# Mutating a minibinder against a helical site on a Parabacteroides diphosphokinase

How can a small protein cover a greasy patch that has charged groups all around it? That was the problem posed by this site on 2-amino-4-hydroxy-6-hydroxymethyldihydropteridine diphosphokinase from Parabacteroides, where helices present leucine, isoleucine and alanine alongside arginine and glutamate. Nothing here was measured: every structure and every effect on binding is a computed prediction.

Target sequence: MNRKEMFGNQIIIALGSNTNPRQNMERASSAIELLLPDIRWSEAVYTAPEACSNPALFLNRVGIAHTSLPVADLIRHFKQIERALGRVPENKHQGIISIDIDLLQWNSELLKPDDMQRGYIKEGIRQLSDRRV

Starting 65-residue minibinder: PFPLEYMTYAEQKALLAELRRRIADGKGSKTIEGLAVLAEGIILEAPELGDKDDDTPRAERRARQ

This is the structural model for those sequences.
Amino acid sequence: MNRKEMFGNQIIIALGSNTNPRQNMERASSAIELLLPDIRWSEAVYTAPEACSNPALFLNRVGIAHTSLPVADLIRHFKQIERALGRVPENKHQGIISIDIDLLQWNSELLKPDDMQRGYIKEGIRQLSDRRV
Amino acid sequence: PFPLEYMTYAEQKALLAELRRRIADGKGSKTIEGLAVLAEGIILEAPELGDKDDDTPRAERRARQ
């Protein structure tokens, strides 16, 4: 890791999947690593679904990275990845989540403050804050 | 990602086909899988943005809009 990777906007993202979750998490992570080469990942962990008719467990992980992309371009790339991995309205209606990629924080701005209260988000951030590089 | 947006639609489709062939042949890698996902996402988005002009790079057409 070098000093240039510490330049740019700091971001925190979350990935979640309840459908082929190991494969979809790995495919999404591989694509994101090309967009965000300095990304650091927390351990992936399973959680119970919240307010979802589909009882399948979610596999989740947190990522911290830096980017010089405009926020709109970053979000567009995340939507492209979601779509490539099977995000369609029919699946969403059935609670089938191949992958969700959420931008949680942009520098000091919390974009999804309710999500930041979830246990797996807090634990993922803690892991990445404690890790020596 | 940047290079993918500078490719024409035809070039993006050819790239995706080759990446998929390598994956099917058991010759995938983390990079190959990541590129295939990104290329497919860009290709799926093209009809929504009107980016069917094979001779004009996608990033250039979007900038003109």

The binder initially engaged mostly through its second helix. Its Val37 and Leu38 sat against nonpolar target residues, including Ala31 and Ile81, while its Glu5 and Glu45 formed salt bridges with target Arg76. A script chose the mutations, and each variant was compared with the parent sequence, meaning the best design up to that point. Mutations were carried forward only where a new parent is noted.

## Leucine 44 to arginine, glutamate 45 to arginine, glutamate 48 to isoleucine

These mutations seemed to hurt predicted binding badly. In the parent, Leu44 had rested against target Arg83, Glu48 had grazed it, and Glu45 had engaged target Arg76 and Gln80. The variant could not be placed reliably. Trading acids for positive charge beside target arginines plausibly caused repulsion, though no mutation was isolated.

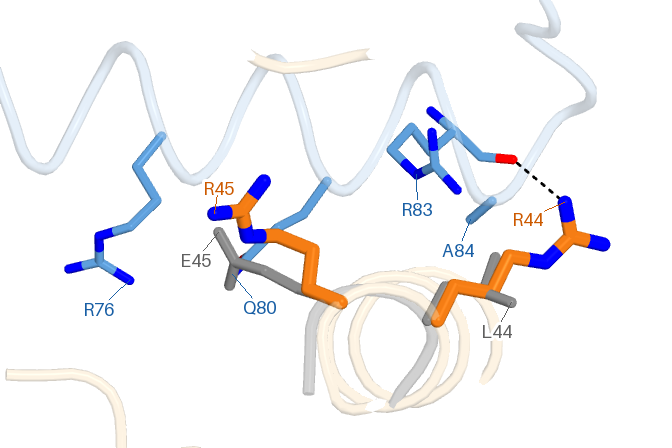
Glutamate 45 and leucine 44 to arginine near target Arg76, Gln80 and Arg83, with old side chains gray, new ones orange and target residues blue. Throughout, dashed lines are the polar contacts of just the one model drawn; some don't hold up in repeat predictions, and the text doesn't count them.

## Glutamate 40 to lysine, arginine 62 to alanine

The model said this pair greatly weakened the interface, leaving no trustworthy binding mode. Glu40 had touched target Ala84, and Arg62, on the third helix, had stood near target Arg76. Removing that like-charge encounter should have been harmless electrostatically, so the lysine was the likelier, but unproven, culprit.

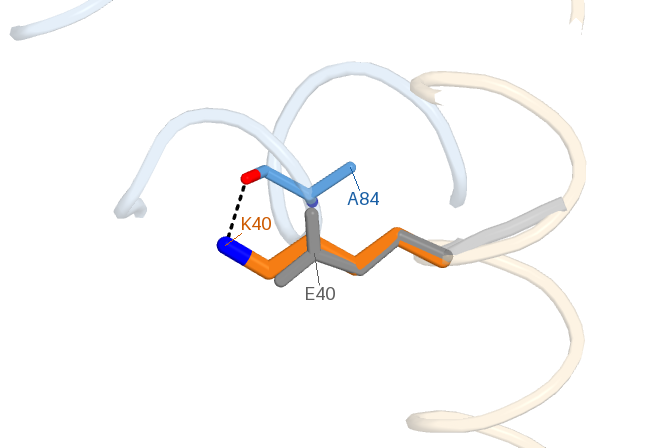
Glutamate 40 to lysine beside target Ala84.

## Glycine 41 to asparagine, arginine 62 to phenylalanine

With these mutations, predicted target engagement fell far below the parent's. Gly41, in the second helix, had skimmed target Gln80, Arg83 and Ala84, and no dependable complex emerged without it. Glycine lets helices approach closely, so asparagine may not have fitted, although the phenylalanine near target Arg76 could also have contributed.

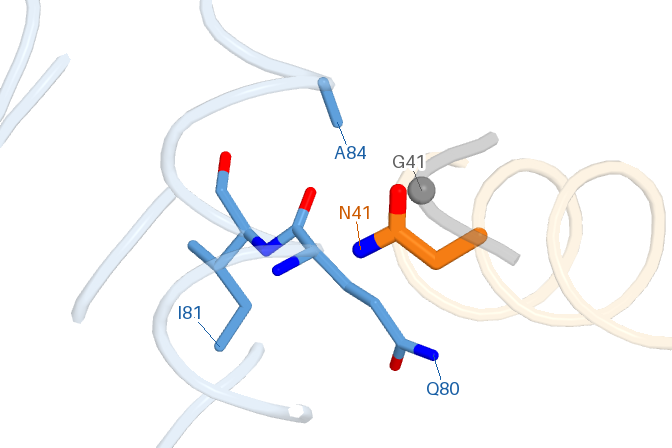
Glycine 41 to asparagine, overlaid on the parent's pose, with target Gln80, Ile81 and Ala84.

## Proline 47 to glutamate, lysine 52 to methionine

Engineered into the parent sequence, these mutations tightened predicted binding, and the variant became the new parent. Neither position held a lasting target contact before or after, although binder Phe2 gained one with target Leu34. The contacts offered no direct explanation. Removing proline may have steadied the second helix, and the more negative overall charge may have suited the target's arginines.

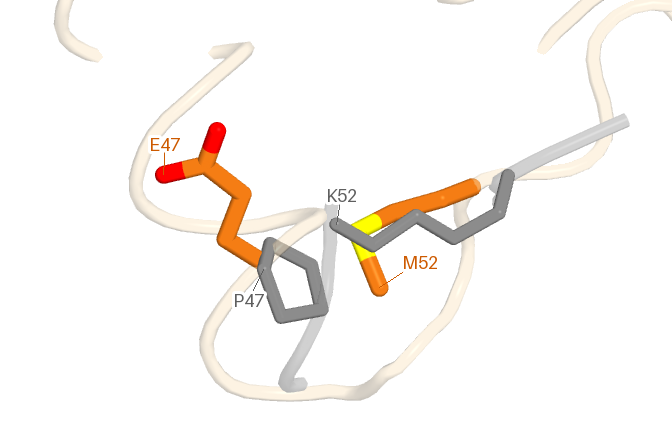
Proline 47 to glutamate and lysine 52 to methionine, with no target residue near enough to draw.

## Valine 37 to glutamate, glutamate 48 to arginine

As a result of these mutations, much of the predicted affinity was lost, along with any clear docking arrangement. Val37 had nestled among target Arg27, Ala31, Ile81 and Leu85, and in the new parent Glu48 had paired with target Arg83. Burying a carboxylate and setting arginine against arginine were both plausible penalties.

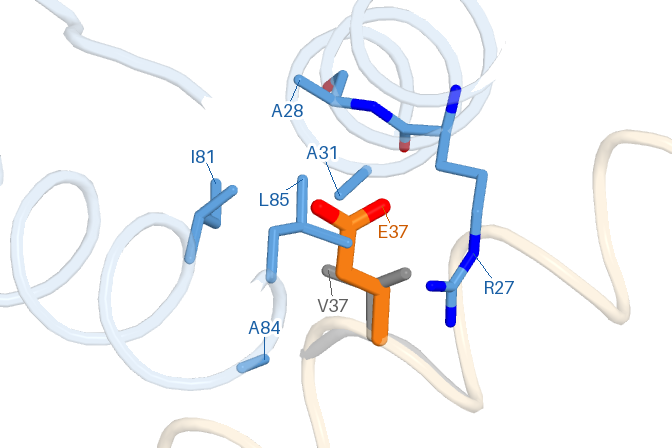
Valine 37 to glutamate, overlaid on the parent's pose, among target Arg27, Ala31, Ile81 and Leu85.

## Valine 37 to tyrosine, glutamate 45 to tryptophan

This aromatic pair appeared very damaging to computed binding, and the binder's position became uncertain. Tyrosine was probably too large for the hollow that valine had occupied. Tryptophan, meanwhile, could not reproduce the salt bridges that Glu45 had made with target Arg76 and Arg83.

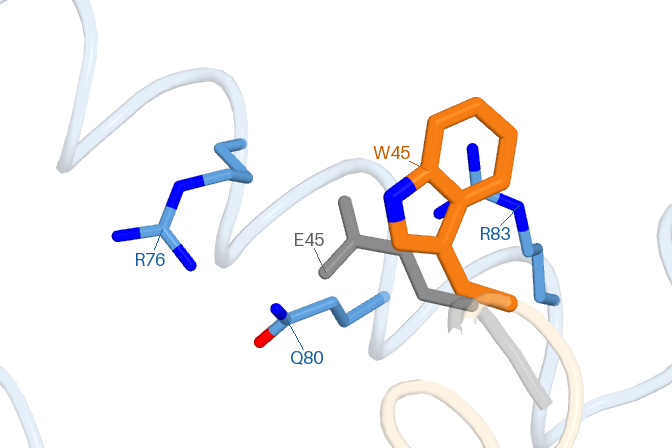
Glutamate 45 to tryptophan, overlaid on the parent's pose, near target Arg76, Gln80 and Arg83.

## Alanine 39 to valine, arginine 58 to tyrosine

According to the model, these mutations left the interface about as strong as before. Position 39 stayed out of regular contact. On the third helix, Tyr58 replaced a positive charge near target Arg76, leaned against target His77 and hydrogen-bonded to Gln80. Binder Glu5, however, lost its hold on target Arg76 and His77, which may have offset the gain.

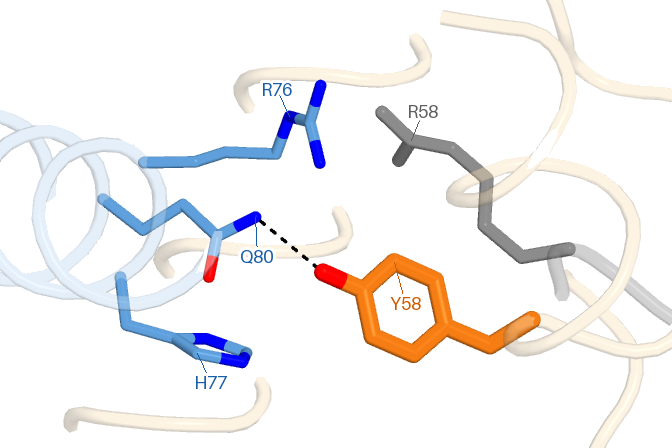
Arginine 58 to tyrosine with target Arg76, His77 and Gln80.

## Valine 37 to isoleucine, leucine 44 to arginine

Built into the parent, this pair loosened predicted binding. Ile37 kept valine's neighbors, while Arg44 hydrogen-bonded to the backbone of target Arg83 and touched Ala84. Elsewhere, salt bridges disappeared between binder Glu33 and target Arg27, and between binder Glu45 and target Arg76. Either the extra bulk or the extra charge could have nudged the helix.

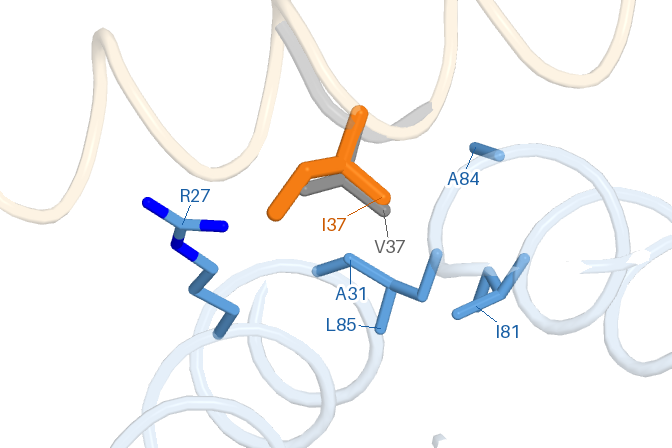
Valine 37 to isoleucine among target Arg27, Ala31, Ile81 and Leu85.

## Glutamate 33 to asparagine, glutamate 45 to isoleucine, glutamate 48 to asparagine

Predicted affinity was essentially neither gained nor lost through these mutations. Asn33 and Asn48 let go of target Arg27 and Arg83, respectively, and Ile45 lay against target Gln80 and Arg83 without any charge pairing. Binder Glu5 gained a hydrogen bond to target Gln80. The second helix's salt bridges thus appeared dispensable, at least with these neutral replacements.

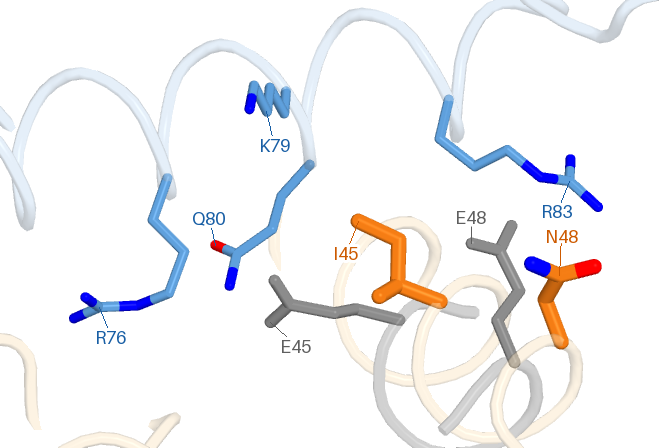
Glutamate 45 to isoleucine and glutamate 48 to asparagine near target Arg76, Lys79, Gln80 and Arg83.

## Glutamate 33 to aspartate, valine 37 to alanine, glutamate 48 to proline

This combination seemed to harm modelled binding severely, and no convincing complex formed. Alanine probably underfilled the space valine had held against target Ile81 and Leu85, and proline may have distorted the helix. The loss of salt bridges at positions 33 and 48 was a weaker explanation, since the previous variant had tolerated it.

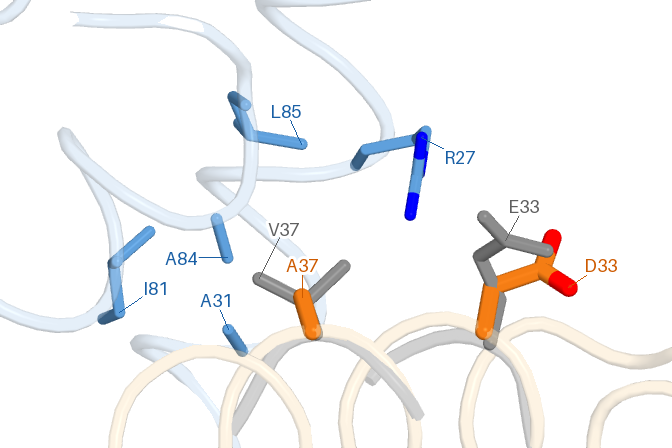
Valine 37 to alanine and glutamate 33 to aspartate with target Arg27, Ala31, Ile81 and Leu85.

## Phenylalanine 2 to leucine, leucine 38 to arginine, leucine 44 to phenylalanine

The model indicated a far weaker interface with these mutations and found no reliable placement. Leu38 had covered target Ala31, Leu34, Leu35 and Ile81, with binder Phe2 sharing those leucines. Forcing arginine into this nonpolar patch was the most obvious suspect, though the smaller residue 2 and the ring beside target Arg83 could not be cleared.

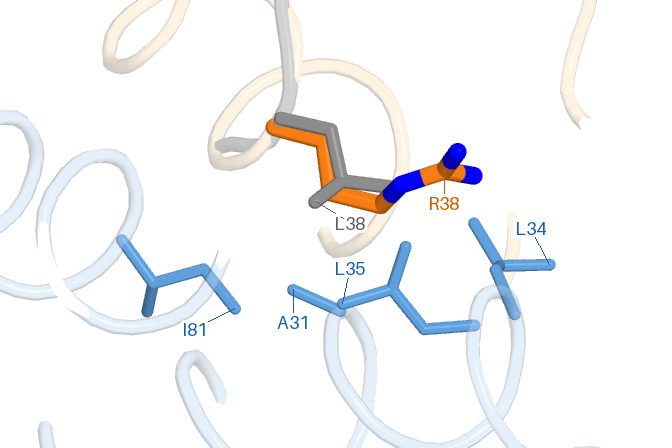
Leucine 38 to arginine, overlaid on the parent's pose, against target Ala31, Leu34, Leu35 and Ile81.

## Glutamate 40 to aspartate, arginine 62 to glutamine

Computed target engagement with this pair was comparable to the parent's. Asp40 still reached target Ala84, Gln62 withdrew from target Arg76, and binder Glu33 lost its bridge to target Arg27. Arg62 had offered surface contact as well as an unfavorable charge, so removing both may have been an even trade.

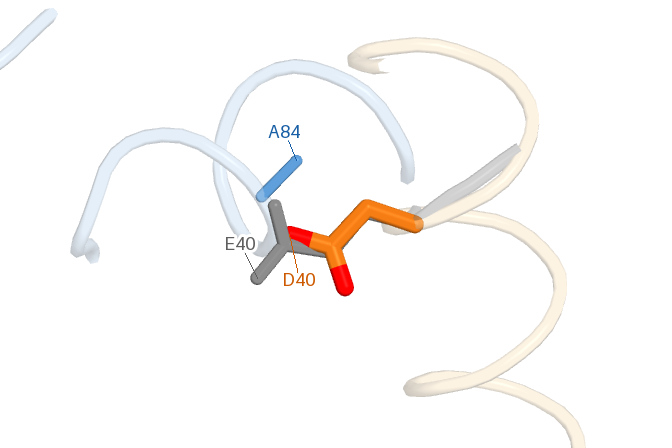
Glutamate 40 to aspartate beside target Ala84.

## Glutamate 5 to aspartate, arginine 22 to isoleucine

Introduced into the parent sequence, these mutations preserved predicted binding. In the N-terminal loop, the shorter Asp5 kept the salt bridge to target Arg76 but no longer touched His77. Position 22, on the first helix, had no persistent target partner with either side chain.

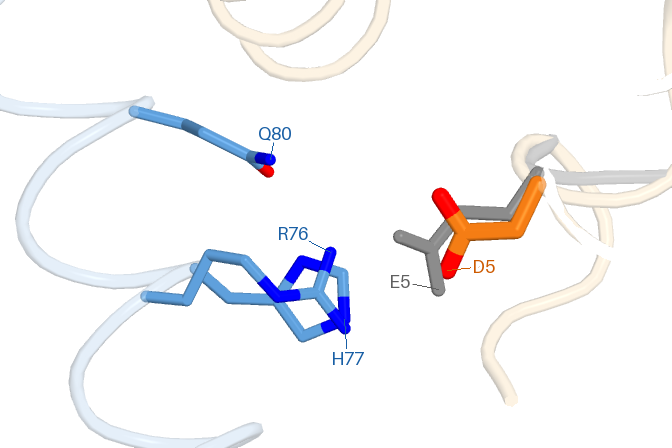
Glutamate 5 to aspartate with target Arg76, His77 and Gln80.

## Glycine 34 to asparagine, glutamate 40 to serine, leucine 44 to phenylalanine

Following these mutations, expected affinity dropped sharply and the binder had no well-defined seat. Gly34 had brushed target Ser30, Ala31 and Leu34, so asparagine may have wedged the helices apart. The variant also removed the acid beside target Ala84 and shared Phe44 with an earlier poor performer, leaving the cause unresolved.

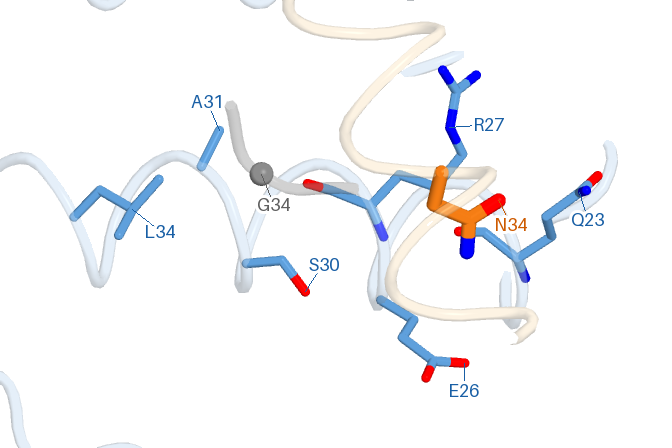
Glycine 34 to asparagine, overlaid on the parent's pose, near target Arg27, Ser30, Ala31 and Leu34.

## Phenylalanine 2 to isoleucine, leucine 38 to isoleucine

These swaps seemed to matter little for predicted binding. Ile2 stayed on target Leu35 and exchanged Leu34 for His77. Ile38 retained target Ala31, Leu34 and Leu35 but lost Ile81. This part of the patch apparently accepted some change of shape when the side chains remained hydrophobic.

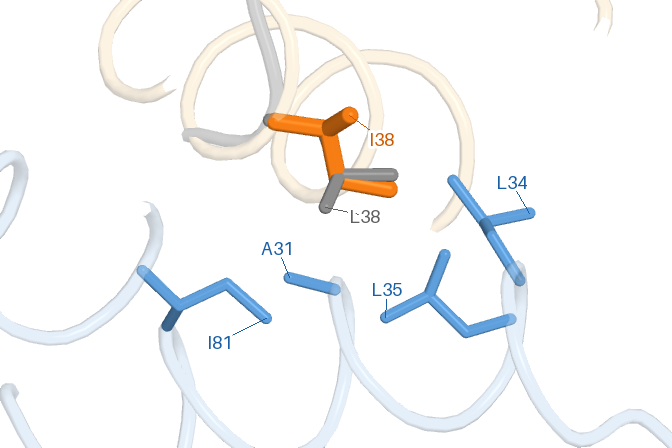
Leucine 38 to isoleucine with target Ala31, Leu34, Leu35 and Ile81.

## Glutamate 5 to aspartate, isoleucine 42 to tyrosine, arginine 58 to tyrosine

The model said these mutations strengthened the interface, and all three entered the parent sequence. Ile42, on the second helix, had touched target Gln80, and Tyr42 reached His77 as well. Tyr58 replaced a like-charge encounter with hydrogen bonds to target Arg76 and Gln80. In exchange, binder positions 5 and 45 lost their bridges to target Arg76, and binder Leu35 left target Leu34.

Tyrosine offers both a broad ring and a hydroxyl, which plausibly suited this polar edge. Asp5 and Tyr58 had each appeared in neutral variants, pointing toward Tyr42 or the combination, but Tyr42 was never tested alone.

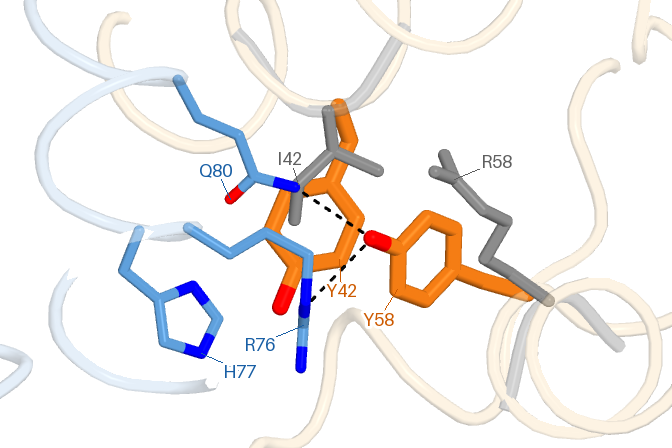
Arginine 58 and isoleucine 42 to tyrosine with target Arg76, His77 and Gln80.

## Glutamine 12 to histidine, glutamate 48 to aspartate

Predicted target engagement improved with this pair, which was carried forward. Position 12, on the first helix, still lacked a stable target contact, and Asp48 kept the bridge to target Arg83. The differences lay elsewhere: binder Phe2 met target His77, Asp5 paired with target Arg76, and binder Leu35 returned to target Leu34, while Tyr42 and Glu45 lost packing against target His77 and Gln80, respectively. The shorter acid may have let the binder settle differently, but the local contacts did not explain the gain.

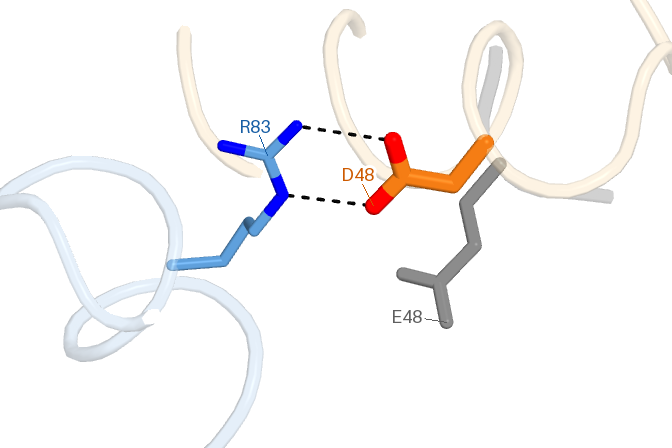
Glutamate 48 to aspartate beside target Arg83.

## Glutamate 45 to lysine, aspartate 48 to phenylalanine

Placed in the parent sequence, these mutations greatly loosened predicted binding. Lys45 still touched target Gln80 but gave up the hydrogen bond and brought positive charge near target Arg76. Phe48 only grazed target Arg83, where aspartate had formed a salt bridge. Binder Lys30, Val37 and Tyr42 also lost interactions. Since neutral residues had been tolerated at 45 and 48, repulsion or bulk probably mattered beyond the missing acids.

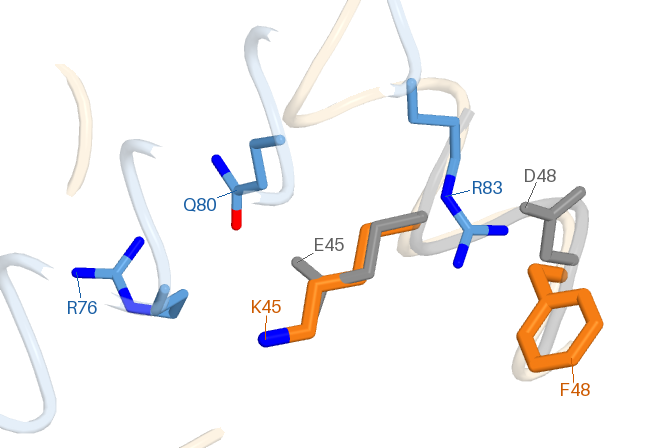
Glutamate 45 to lysine and aspartate 48 to phenylalanine with target Arg76, Gln80 and Arg83.

## The resulting design and what the target favored

The best design carried glutamate 5 to aspartate, glutamine 12 to histidine, isoleucine 42 to tyrosine, proline 47 to glutamate, glutamate 48 to aspartate, lysine 52 to methionine and arginine 58 to tyrosine. It was predicted to bind far better than the start, with a confidently modelled interface.

Final sequence: PFPLDYMTYAEHKALLAELRRRIADGKGSKTIEGLAVLAEGYILEAEDLGDMDDDTPYAERRARQ

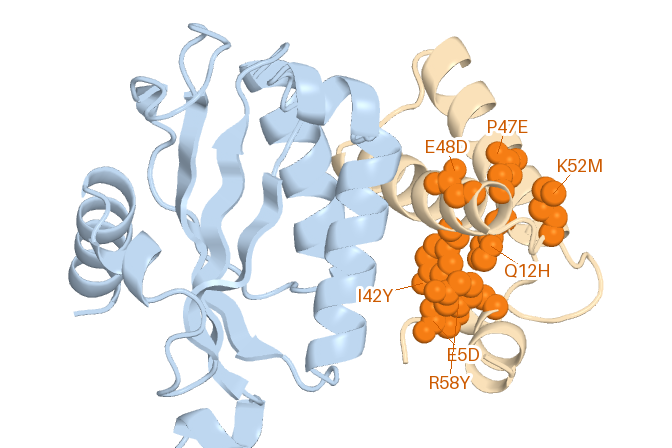
The final complex, with the target pale blue, the binder pale orange and side chains that differ from the start as orange spheres.

The predictions favored a helix with a closely fitted hydrophobic center. That meant valine at binder position 37, against target Ala31, Ile81 and Leu85, and leucine or isoleucine at 38, against target Leu34 and Leu35. Every variant that replaced Val37, Leu44, Gly34 or Gly41 fared worse, although always with other mutations present, so keeping these aliphatic residues and glycines looked safest.

Around target Arg76, His77, Gln80 and Arg83, the predictions favored tyrosines together at binder positions 42 and 58, with acids at 5, 40, 45 and 48, though isoleucine at 45 and asparagine at 48 were tolerated. The things to avoid appeared to be charge in the hydrophobic center, a change of size at 37, proline in the second helix, and added lysine or arginine facing the target's arginines.